# Redesigning a minibinder for the Ras-GAP domain of receptor-mediated endocytosis protein 6

The target was the Ras-GAP domain of *Caenorhabditis elegans* receptor-mediated endocytosis protein 6.

Target sequence: LKIAQVVCNLLKLQLYRSGSEMRTILRKETSISTRFYKHFVELIHPTMVYLTKALRKGVLDVIQLGSFWLDIDAKQSTARFLRDNKQNEDRLPEYRALVVSKLVDFVDTFLENISKALPMLPPNLNWIIRDIFCSLYEVVDDVSAIELSHACKDMIVSNLICPAIISPQKFGVVDNDVRVGTIVNHNLVQIAMIIQMISLREFESPPEEYKEFLSQCRNTHLISEMMDALLVEK

Starting binder: GKKEEMKKLIKESLKNLRKLKKHLEKAVESPNPENIEELSELIESPVKEDIFKSLEAAEDFIKELQDIIDELEEMEKEL

Predicted starting complex, target first:
């Protein structure tokens, strides 16, 4: 039973039924191919060692920040600042600059640690990702190796890394007794969304309102370099 | 055409998913080395490390396999 073929057959079925693009299906957590893949990986792969090395420091740093809101959306930052500081509207630019500065630093640190942790990725995950990559030629017509590489990014970034940032206790990134409140959870979701946005940027232009923020991030190339190292036979 | 290809994919997928579910259930019910080795050989992993890292993960996968099987059976009826 070749697991990559099972995944590809489910993906073919979804492509025939929905007409959606391959990457849209692979990013969707409710799709049958994604649900199968995620559960299979959890069965065969001790992801906790990699995820702990990649994510623990960043998650603990966000927890330590505490009750400071990190909003990528400038309108949301404005609403939060004015809620408690109506008479101090002239200080809004300083507040926004601080939010952006902190968020950029968190994102860059997460990206660096995600990339540096690559050697801790178990061989079992490597073989299934590569096997799926090789099998995708039969599913998708006229697809370049670069586009296939980006589809495989979705399987790791969207389906492993981002869920572990958002739910760090569930994935063993932090201990079960570590308290993650509403503000910390919001901030982790913001960071995960940005990381996903960065991983997709070569195929999907980011929303115009986030372009300035993304231009300030310094480590945006590291996910692609990590995936190239994972997928290329060198 | 398209309808016939989908029927073929559903049938093949159901066969493979049921086979995997059956072997996984056997390994969960009786987690002895022989049943775990049978599961490892079924999935053709190039790394023969312990596949069975978590009873909870295995039980969750069994449930998900059944949900996927049910969804495929419903699709088959609609064709």
């Amino acid at each position: 039973l070749k697991i990559a073929q099972v995944v590809c057959n489910l993906l073919k079925l979804q492509l025939y039924r929905s007409g959606s693009e391959m990457r849209t299906i692979l990013r969707k957590e409710t799709s049958i191919s994604t649900r199968f893949y995620k559960h299979f990986v959890e069965l065969i792969h001790p992801t906790m060692v990699y995820l702990t090395k990649a994510l623990r420091k960043g998650v603990l740093d966000v927890i330590q920040l505490g009750s400071f809101w990190l909003d990528i959306d400038a309108k949301q930052s404005t609403a939060r600042f004015l809620r408690d500081n109506k008479q101090n509207e002239d200080r809004l630019p300083e507040y926004r600059a601080l939010v952006v500065s902190k968020l950029v630093d968190f994102v860059d640190t997460f990206l660096e640690n995600i990339s540096k942790a690559l050697p801790m990725l178990p061989p079992n995950l490597n073989w299934i990702i590569r096997d799926i990559f090789c099998s995708l030629y039969e599913v998708v017509d006229d697809v370049s190796a670069i586009e296939l590489s980006h589809a495989c990014k979705d399987m790791i970034v969207s389906n492993l890394i981002c869920p572990a940032i958002i739910s760090p206790q569930k994935f063993g990134v932090v201990d079960n007794d570590v308290r993650v409140g509403t503000i910390v959870n919001h901030n982790l979701v913001q960071i995960a969304m940005i990381i996903q946005m960065i991983s997709l940027r070569e195929f999907e232009s980011p929303p115009e309102e986030y372009k300035e923020f993304l231009s300030q991030c310094r480590n945006t190339h590291l996910i692609s370099e990590m995936m190239d190292a994972l997928l290329v036979e060198k | 055409g398209k309808k016939e290809e989908m029927k073929k994919l559903i049938k093949e997928s159901l066969k493979n998913l049921r086979k995997l579910k059956k072997h996984l259930e056997k390994a969960v019910e009786s987690p002895n080395p022989e049943n775990i080795e049978e599961l490892s050989e079924l999935i053709e992993s190039p790394v023969k490390e312990d596949i069975f890292k978590s009873l909870e993960a295995a039980e969750d996968f069994i449930k998900e396999l059944q949900d996927i099987i049910d969804e495929l059976e419903e699709m088959e009826k609609e064709l």

None of these binders was made or assayed, and all structures and binding effects are computed predictions.

## 1. F52Y

Binder F52, in helix 3, only grazed target L43. Owing to F52Y, the modelled complex strengthened, and this variant became the working design. Y52 held no lasting target contact, so direct packing did not explain the gain. Elsewhere, binder N16 reached target V6, and binder P46 moved from target W127 to target P46.

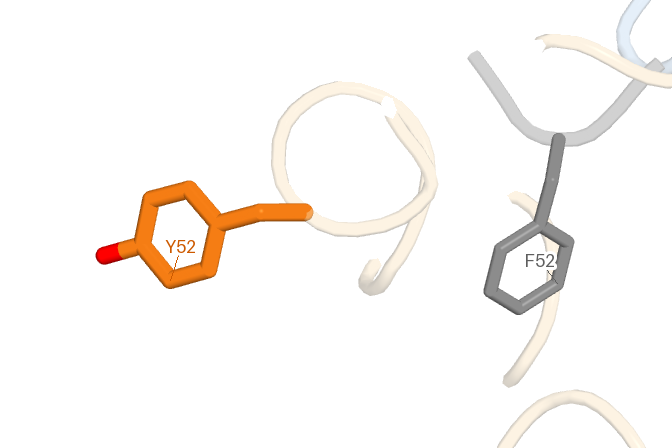
F52Y, with the old side chain gray and the new orange; target residues, otherwise blue, are too distant to appear. These views use one predicted model apiece and draw its polar contacts as dashes; the description keeps to bonds found in a majority of the models.

## 2. L9E and N16Q

In helix 1, binder L9 lay against target N9, K12, L13 and Y16, and binder N16 against target L1 and V6. The L9E/N16Q variant was dropped for weaker predicted binding. Q16 kept the same partners, while E9 traded its packing for a salt bridge to target K12. Lost nonpolar contact was the likely cost, although neither change was tried alone.

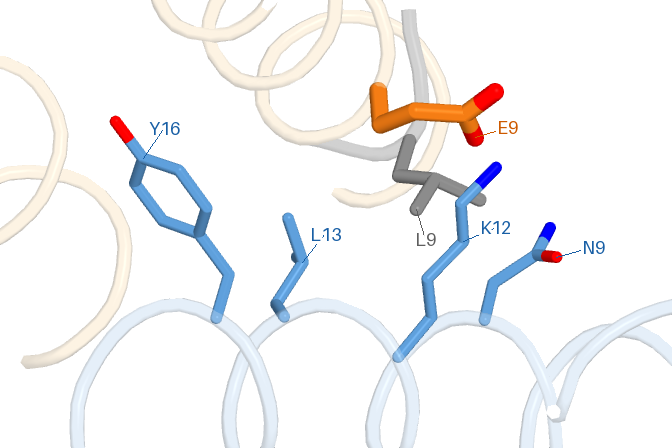
L9E beside target N9, K12, L13 and Y16.

## 3. I51V

Binder I51, in helix 3, had no stable target partner in the working design. In the model, I51V appeared to boost binding slightly, and it was kept. V51 also lacked a partner, suggesting an indirect effect. Binder E5 gained a salt bridge to target K12, and binder L24 and I43 met target L43.

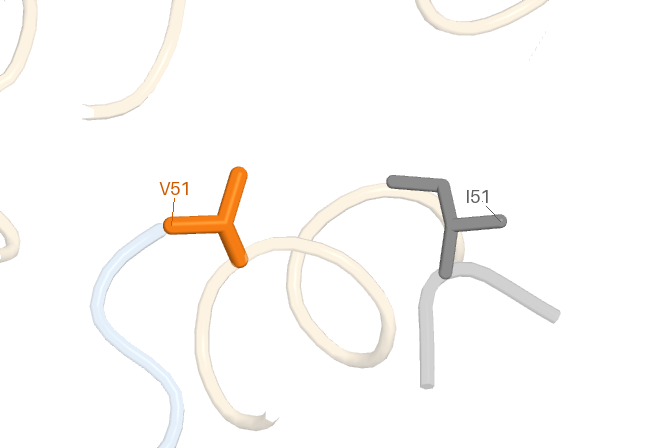
I51V, with the old binder laid onto the new pose.

## 4. K53L

Binder K53, in helix 3, rested on target H45. Owing to K53L, the predicted complex weakened, so lysine stayed. L53 made no persistent target contact. The shorter, branched leucine probably could not match lysine's reach toward the histidine.

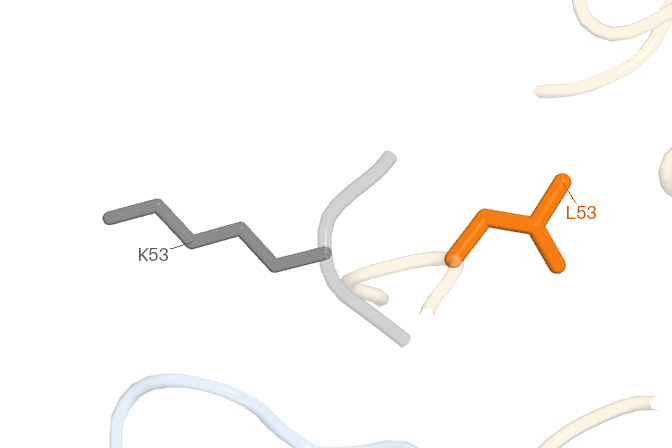
K53L, with the old binder superimposed on the new pose.

## 5. N16D and K19I

In helix 1, binder N16 touched target L1 and V6, and binder K19 touched target L1. The N16D/K19I variant brought no predicted gain or loss and was set aside. Both new residues kept the old partners, suggesting that this patch tolerated a shift in charge.

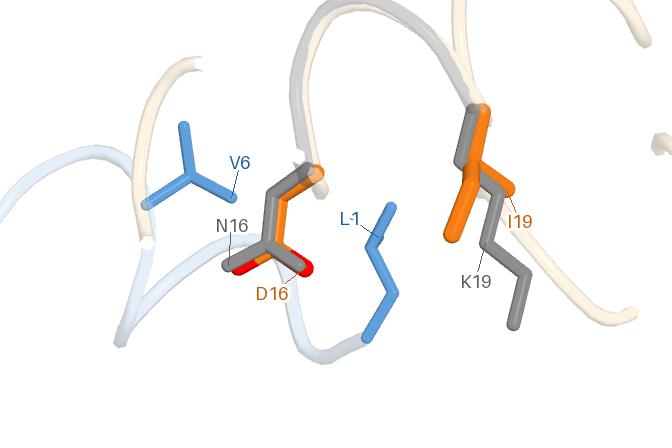
N16D and K19I beside target L1 and V6.

## 6. S45L and V47D

In the loop before helix 3, binder S45 brushed target N124, while binder V47 had no regular partner. By the calculations, S45L with V47D appeared to boost binding, and both entered the working design. L45 packed against target I44, whereas D47 found no steady contact. Binder S54 also gained a hydrogen bond to the backbone of target H45. The leucine's nonpolar contact plausibly helped, but this variant could not separate the changes.

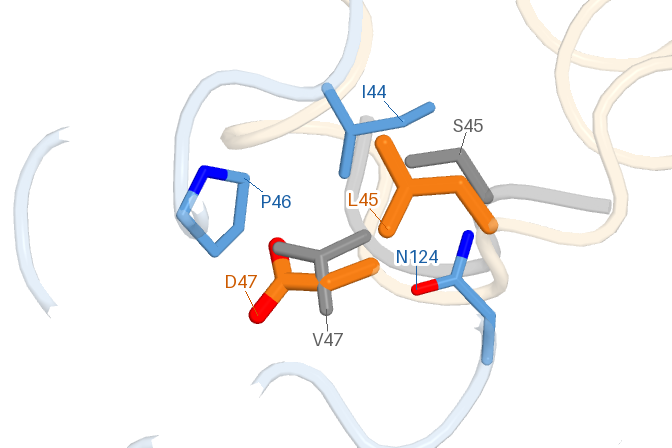
S45L and V47D with target I44, P46 and N124.

## 7. L9Y

Binder L9 still met target N9, K12, L13 and Y16. With L9Y, the modelled complex held about as before, and leucine was retained. Y9 touched the same residues. Set beside the earlier glutamate, this suggested that packing surface mattered here more than exact shape.

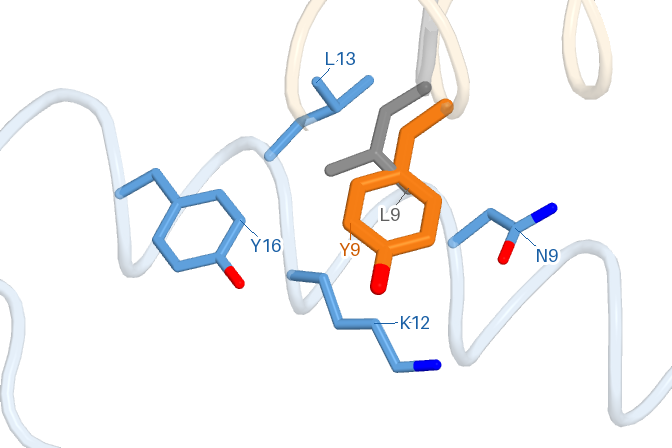
L9Y among target N9, K12, L13 and Y16.

## 8. I43T

Binder I43, in helix 2, sat against target F40 and L43. The I43T variant was dropped, as it was predicted to bind slightly worse. T43 kept target F40 but lost target L43. A smaller, more polar side chain probably covered this hydrophobic patch less well.

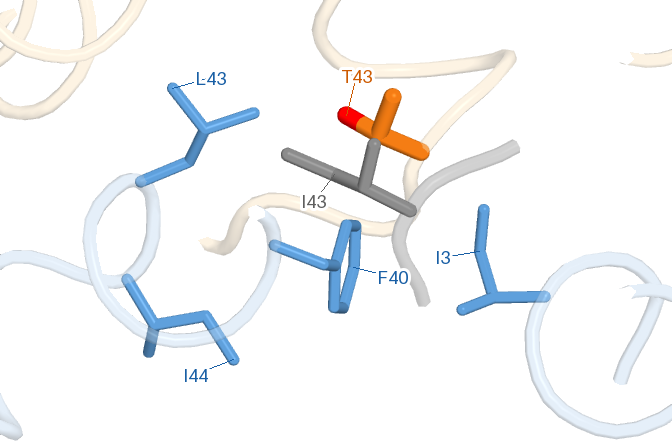
I43T near target I3, F40, L43 and I44.

## 9. L45G

Binder L45 leaned from its loop onto target I44. In the model, L45G appeared to compromise binding, and it was rejected. G45 merely skimmed target N124, and neighboring binder E44 lost its hydrogen bonds to target I3 and N124. Because binder D47 remained, this comparison isolated the leucine, which probably supplied packing and restrained the loop better than flexible glycine.

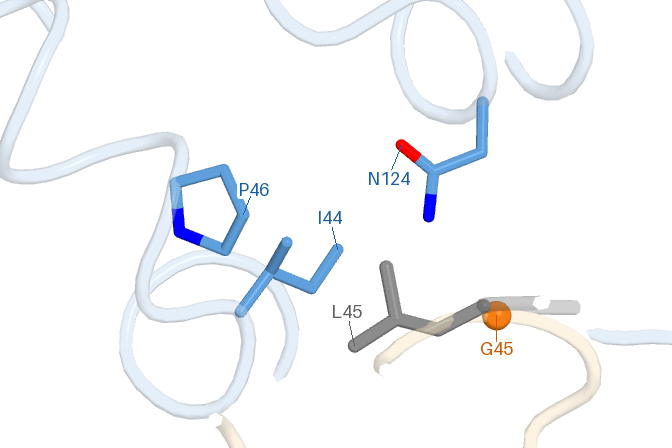
L45G near target I44, P46 and N124.

## 10. I43Y

In the working design, binder I43 contacted target F40 and L43. Owing to I43Y, the computed complex weakened, and isoleucine stayed. Y43 kept both partners and added a backbone hydrogen bond to target N124, but binder K2, K19 and L24 lost their contacts with target Y16, L1 and L43, respectively. Accommodating the ring may have displaced helix 1.

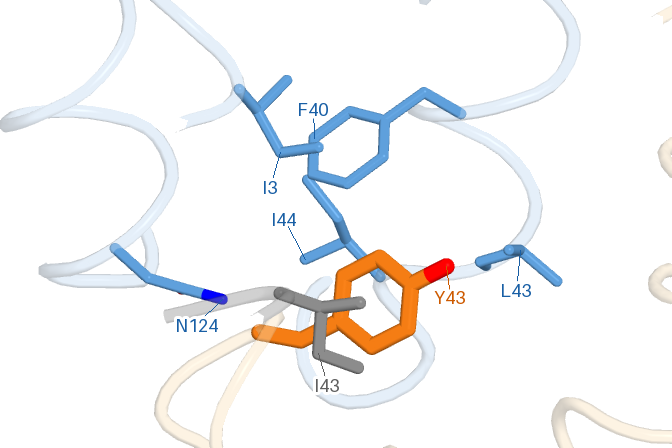
I43Y with target I3, F40, L43, I44 and N124.

## 11. K53L with the revised loop

Binder K53 still touched target H45 when K53L was repeated, now alongside binder L45 and D47. The variant was dropped, with far worse predicted binding. L53 settled on target L43 instead, while binder I43 lost that partner and binder E44 lost its hydrogen bond to target I3. New hydrophobic contact apparently did not make up for these losses.

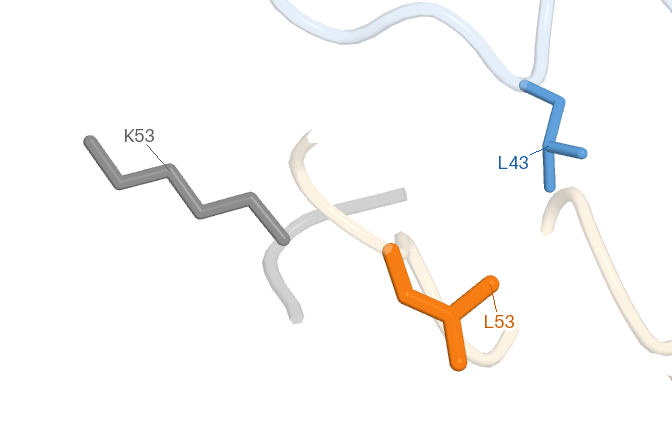
K53L beside target L43, with the old binder laid onto the new pose.

## 12. E12Q and S13N

In helix 1, binder E12 scarcely reached target N9, and binder S13 grazed target N9 and L10. By the predictions, E12Q with S13N appeared neutral, and neither was kept. Q12 remained marginal, while N13 packed against target N9 and L10 and hydrogen-bonded to their backbones. Losses elsewhere, including binder M6 against target L13, may have offset these additions.

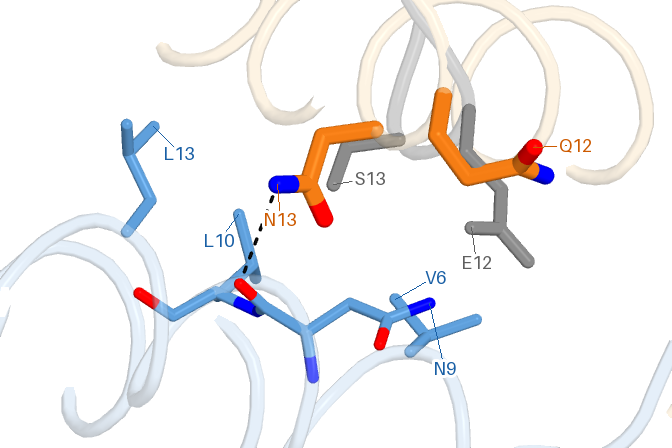
E12Q and S13N near target V6, N9, L10 and L13.

## 13. I43Y and A57L

Binder I43 lay on target F40 and L43, and binder A57, in helix 3, also met target L43. Owing to I43Y and A57L together, the modelled complex weakened, and both were discarded. L57 kept target L43, whereas Y43 lost it, retaining target F40 and adding a backbone hydrogen bond to target N124. Helix 1 again shed contacts. Tyrosine alone had already fared poorly, so the effect of A57L remained unclear.

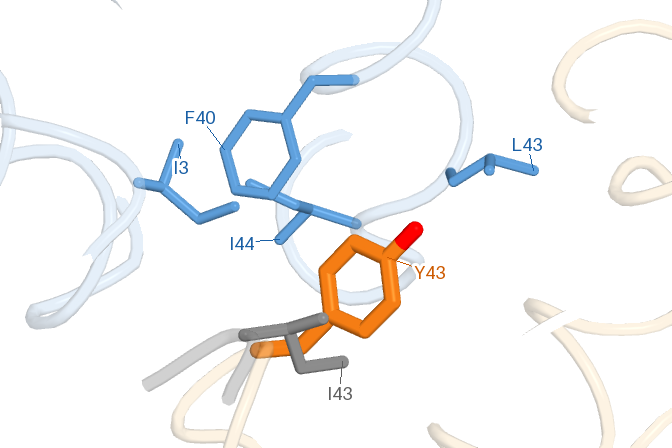
I43Y beside target I3, F40, L43 and I44.

## 14. E44M and M75W

Binder loop residue E44 hydrogen-bonded to target I3 and N124 but lay near the like charge of target D131. Binder M75, in helix 3, touched target L13 and R17. The E44M/M75W variant showed no clear gain or loss in predicted binding and was not adopted. M44 packed against target W127 and I128, and W75 against target R17 and I32. New packing and relief of repulsion may have balanced the lost interactions.

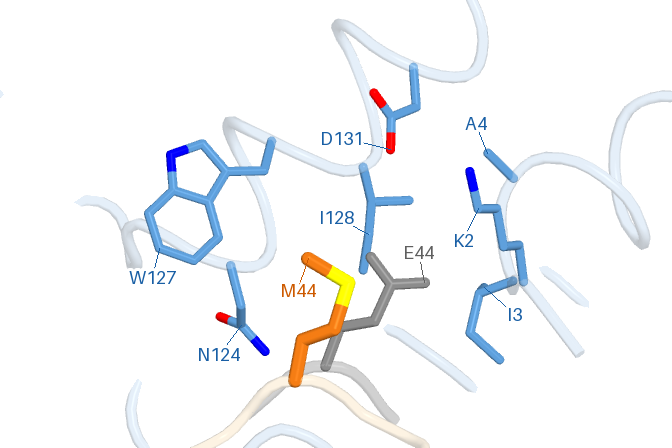
E44M near target I3, N124, W127, I128 and D131.

## 15. K53Y

Binder K53 lay alongside target H45. In the calculations, K53Y appeared to compromise binding, leaving the working design unchanged. Y53 packed against target H45 and M48 and formed a backbone-to-backbone hydrogen bond with target L43, but binder K2, L9 and K19 each lost packing. Touching the histidine was evidently not enough. Flexible lysine may have reached it without disturbing the wider interface.

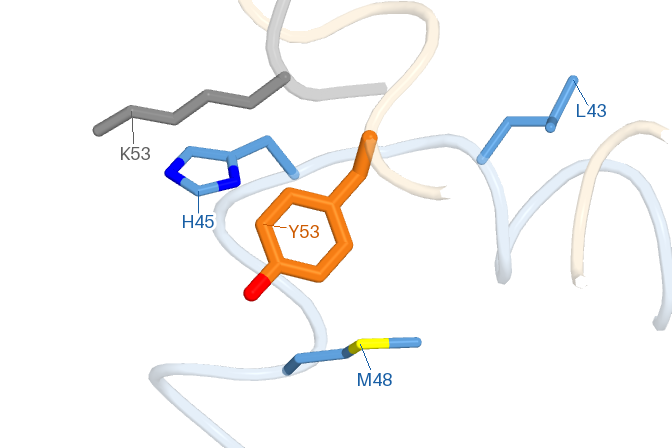
K53Y beside target L43, H45 and M48.

## The final design and what the target favored

The best design carried F52Y, I51V, S45L and V47D. It was predicted to bind far better than the starting binder, and its interface was modelled with confidence.

Final binder: GKKEEMKKLIKESLKNLRKLKKHLEKAVESPNPENIEELSELIELPDKEDVYKSLEAAEDFIKELQDIIDELEEMEKEL

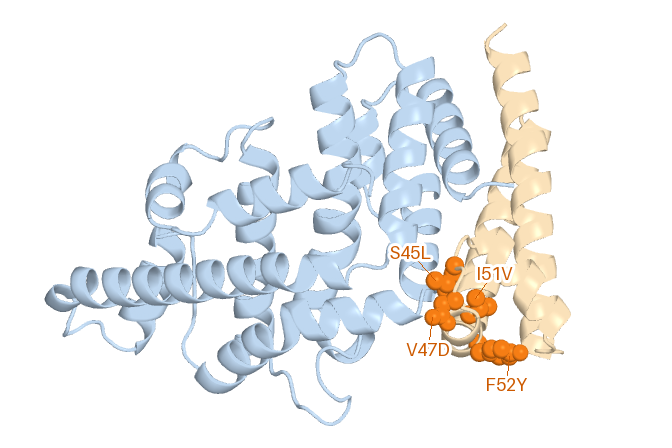
The final complex, with the target pale blue, the binder pale orange and the changed side chains as orange spheres.

The predictions favored a broad, largely nonpolar interface. In helix 1, binder M6 and L9 covered target L13 and Y16, and position 9 accepted either leucine or tyrosine. In helix 3, binder F61 lay against target F36, H39, F40 and L43, binder L65 and I68 added packing on target F36, and acidic binder E64 and E71 paired with target R35. Of these positions, only 9 was varied, so the other roles were inferred from structure alone.

Between those regions, the models preferred a medium-sized hydrophobic isoleucine at binder position 43, a leucine at 45 to meet target I44, and a long, flexible lysine at 53 beside target H45. Binder Y52 and, slightly, V51 were also favored despite lacking steady target contacts.

The predictions argued against threonine or tyrosine at binder position 43, glycine at 45, leucine or tyrosine at 53, and probably glutamate at 9. Extra local contacts often brought no predicted benefit when others were lost across the interface.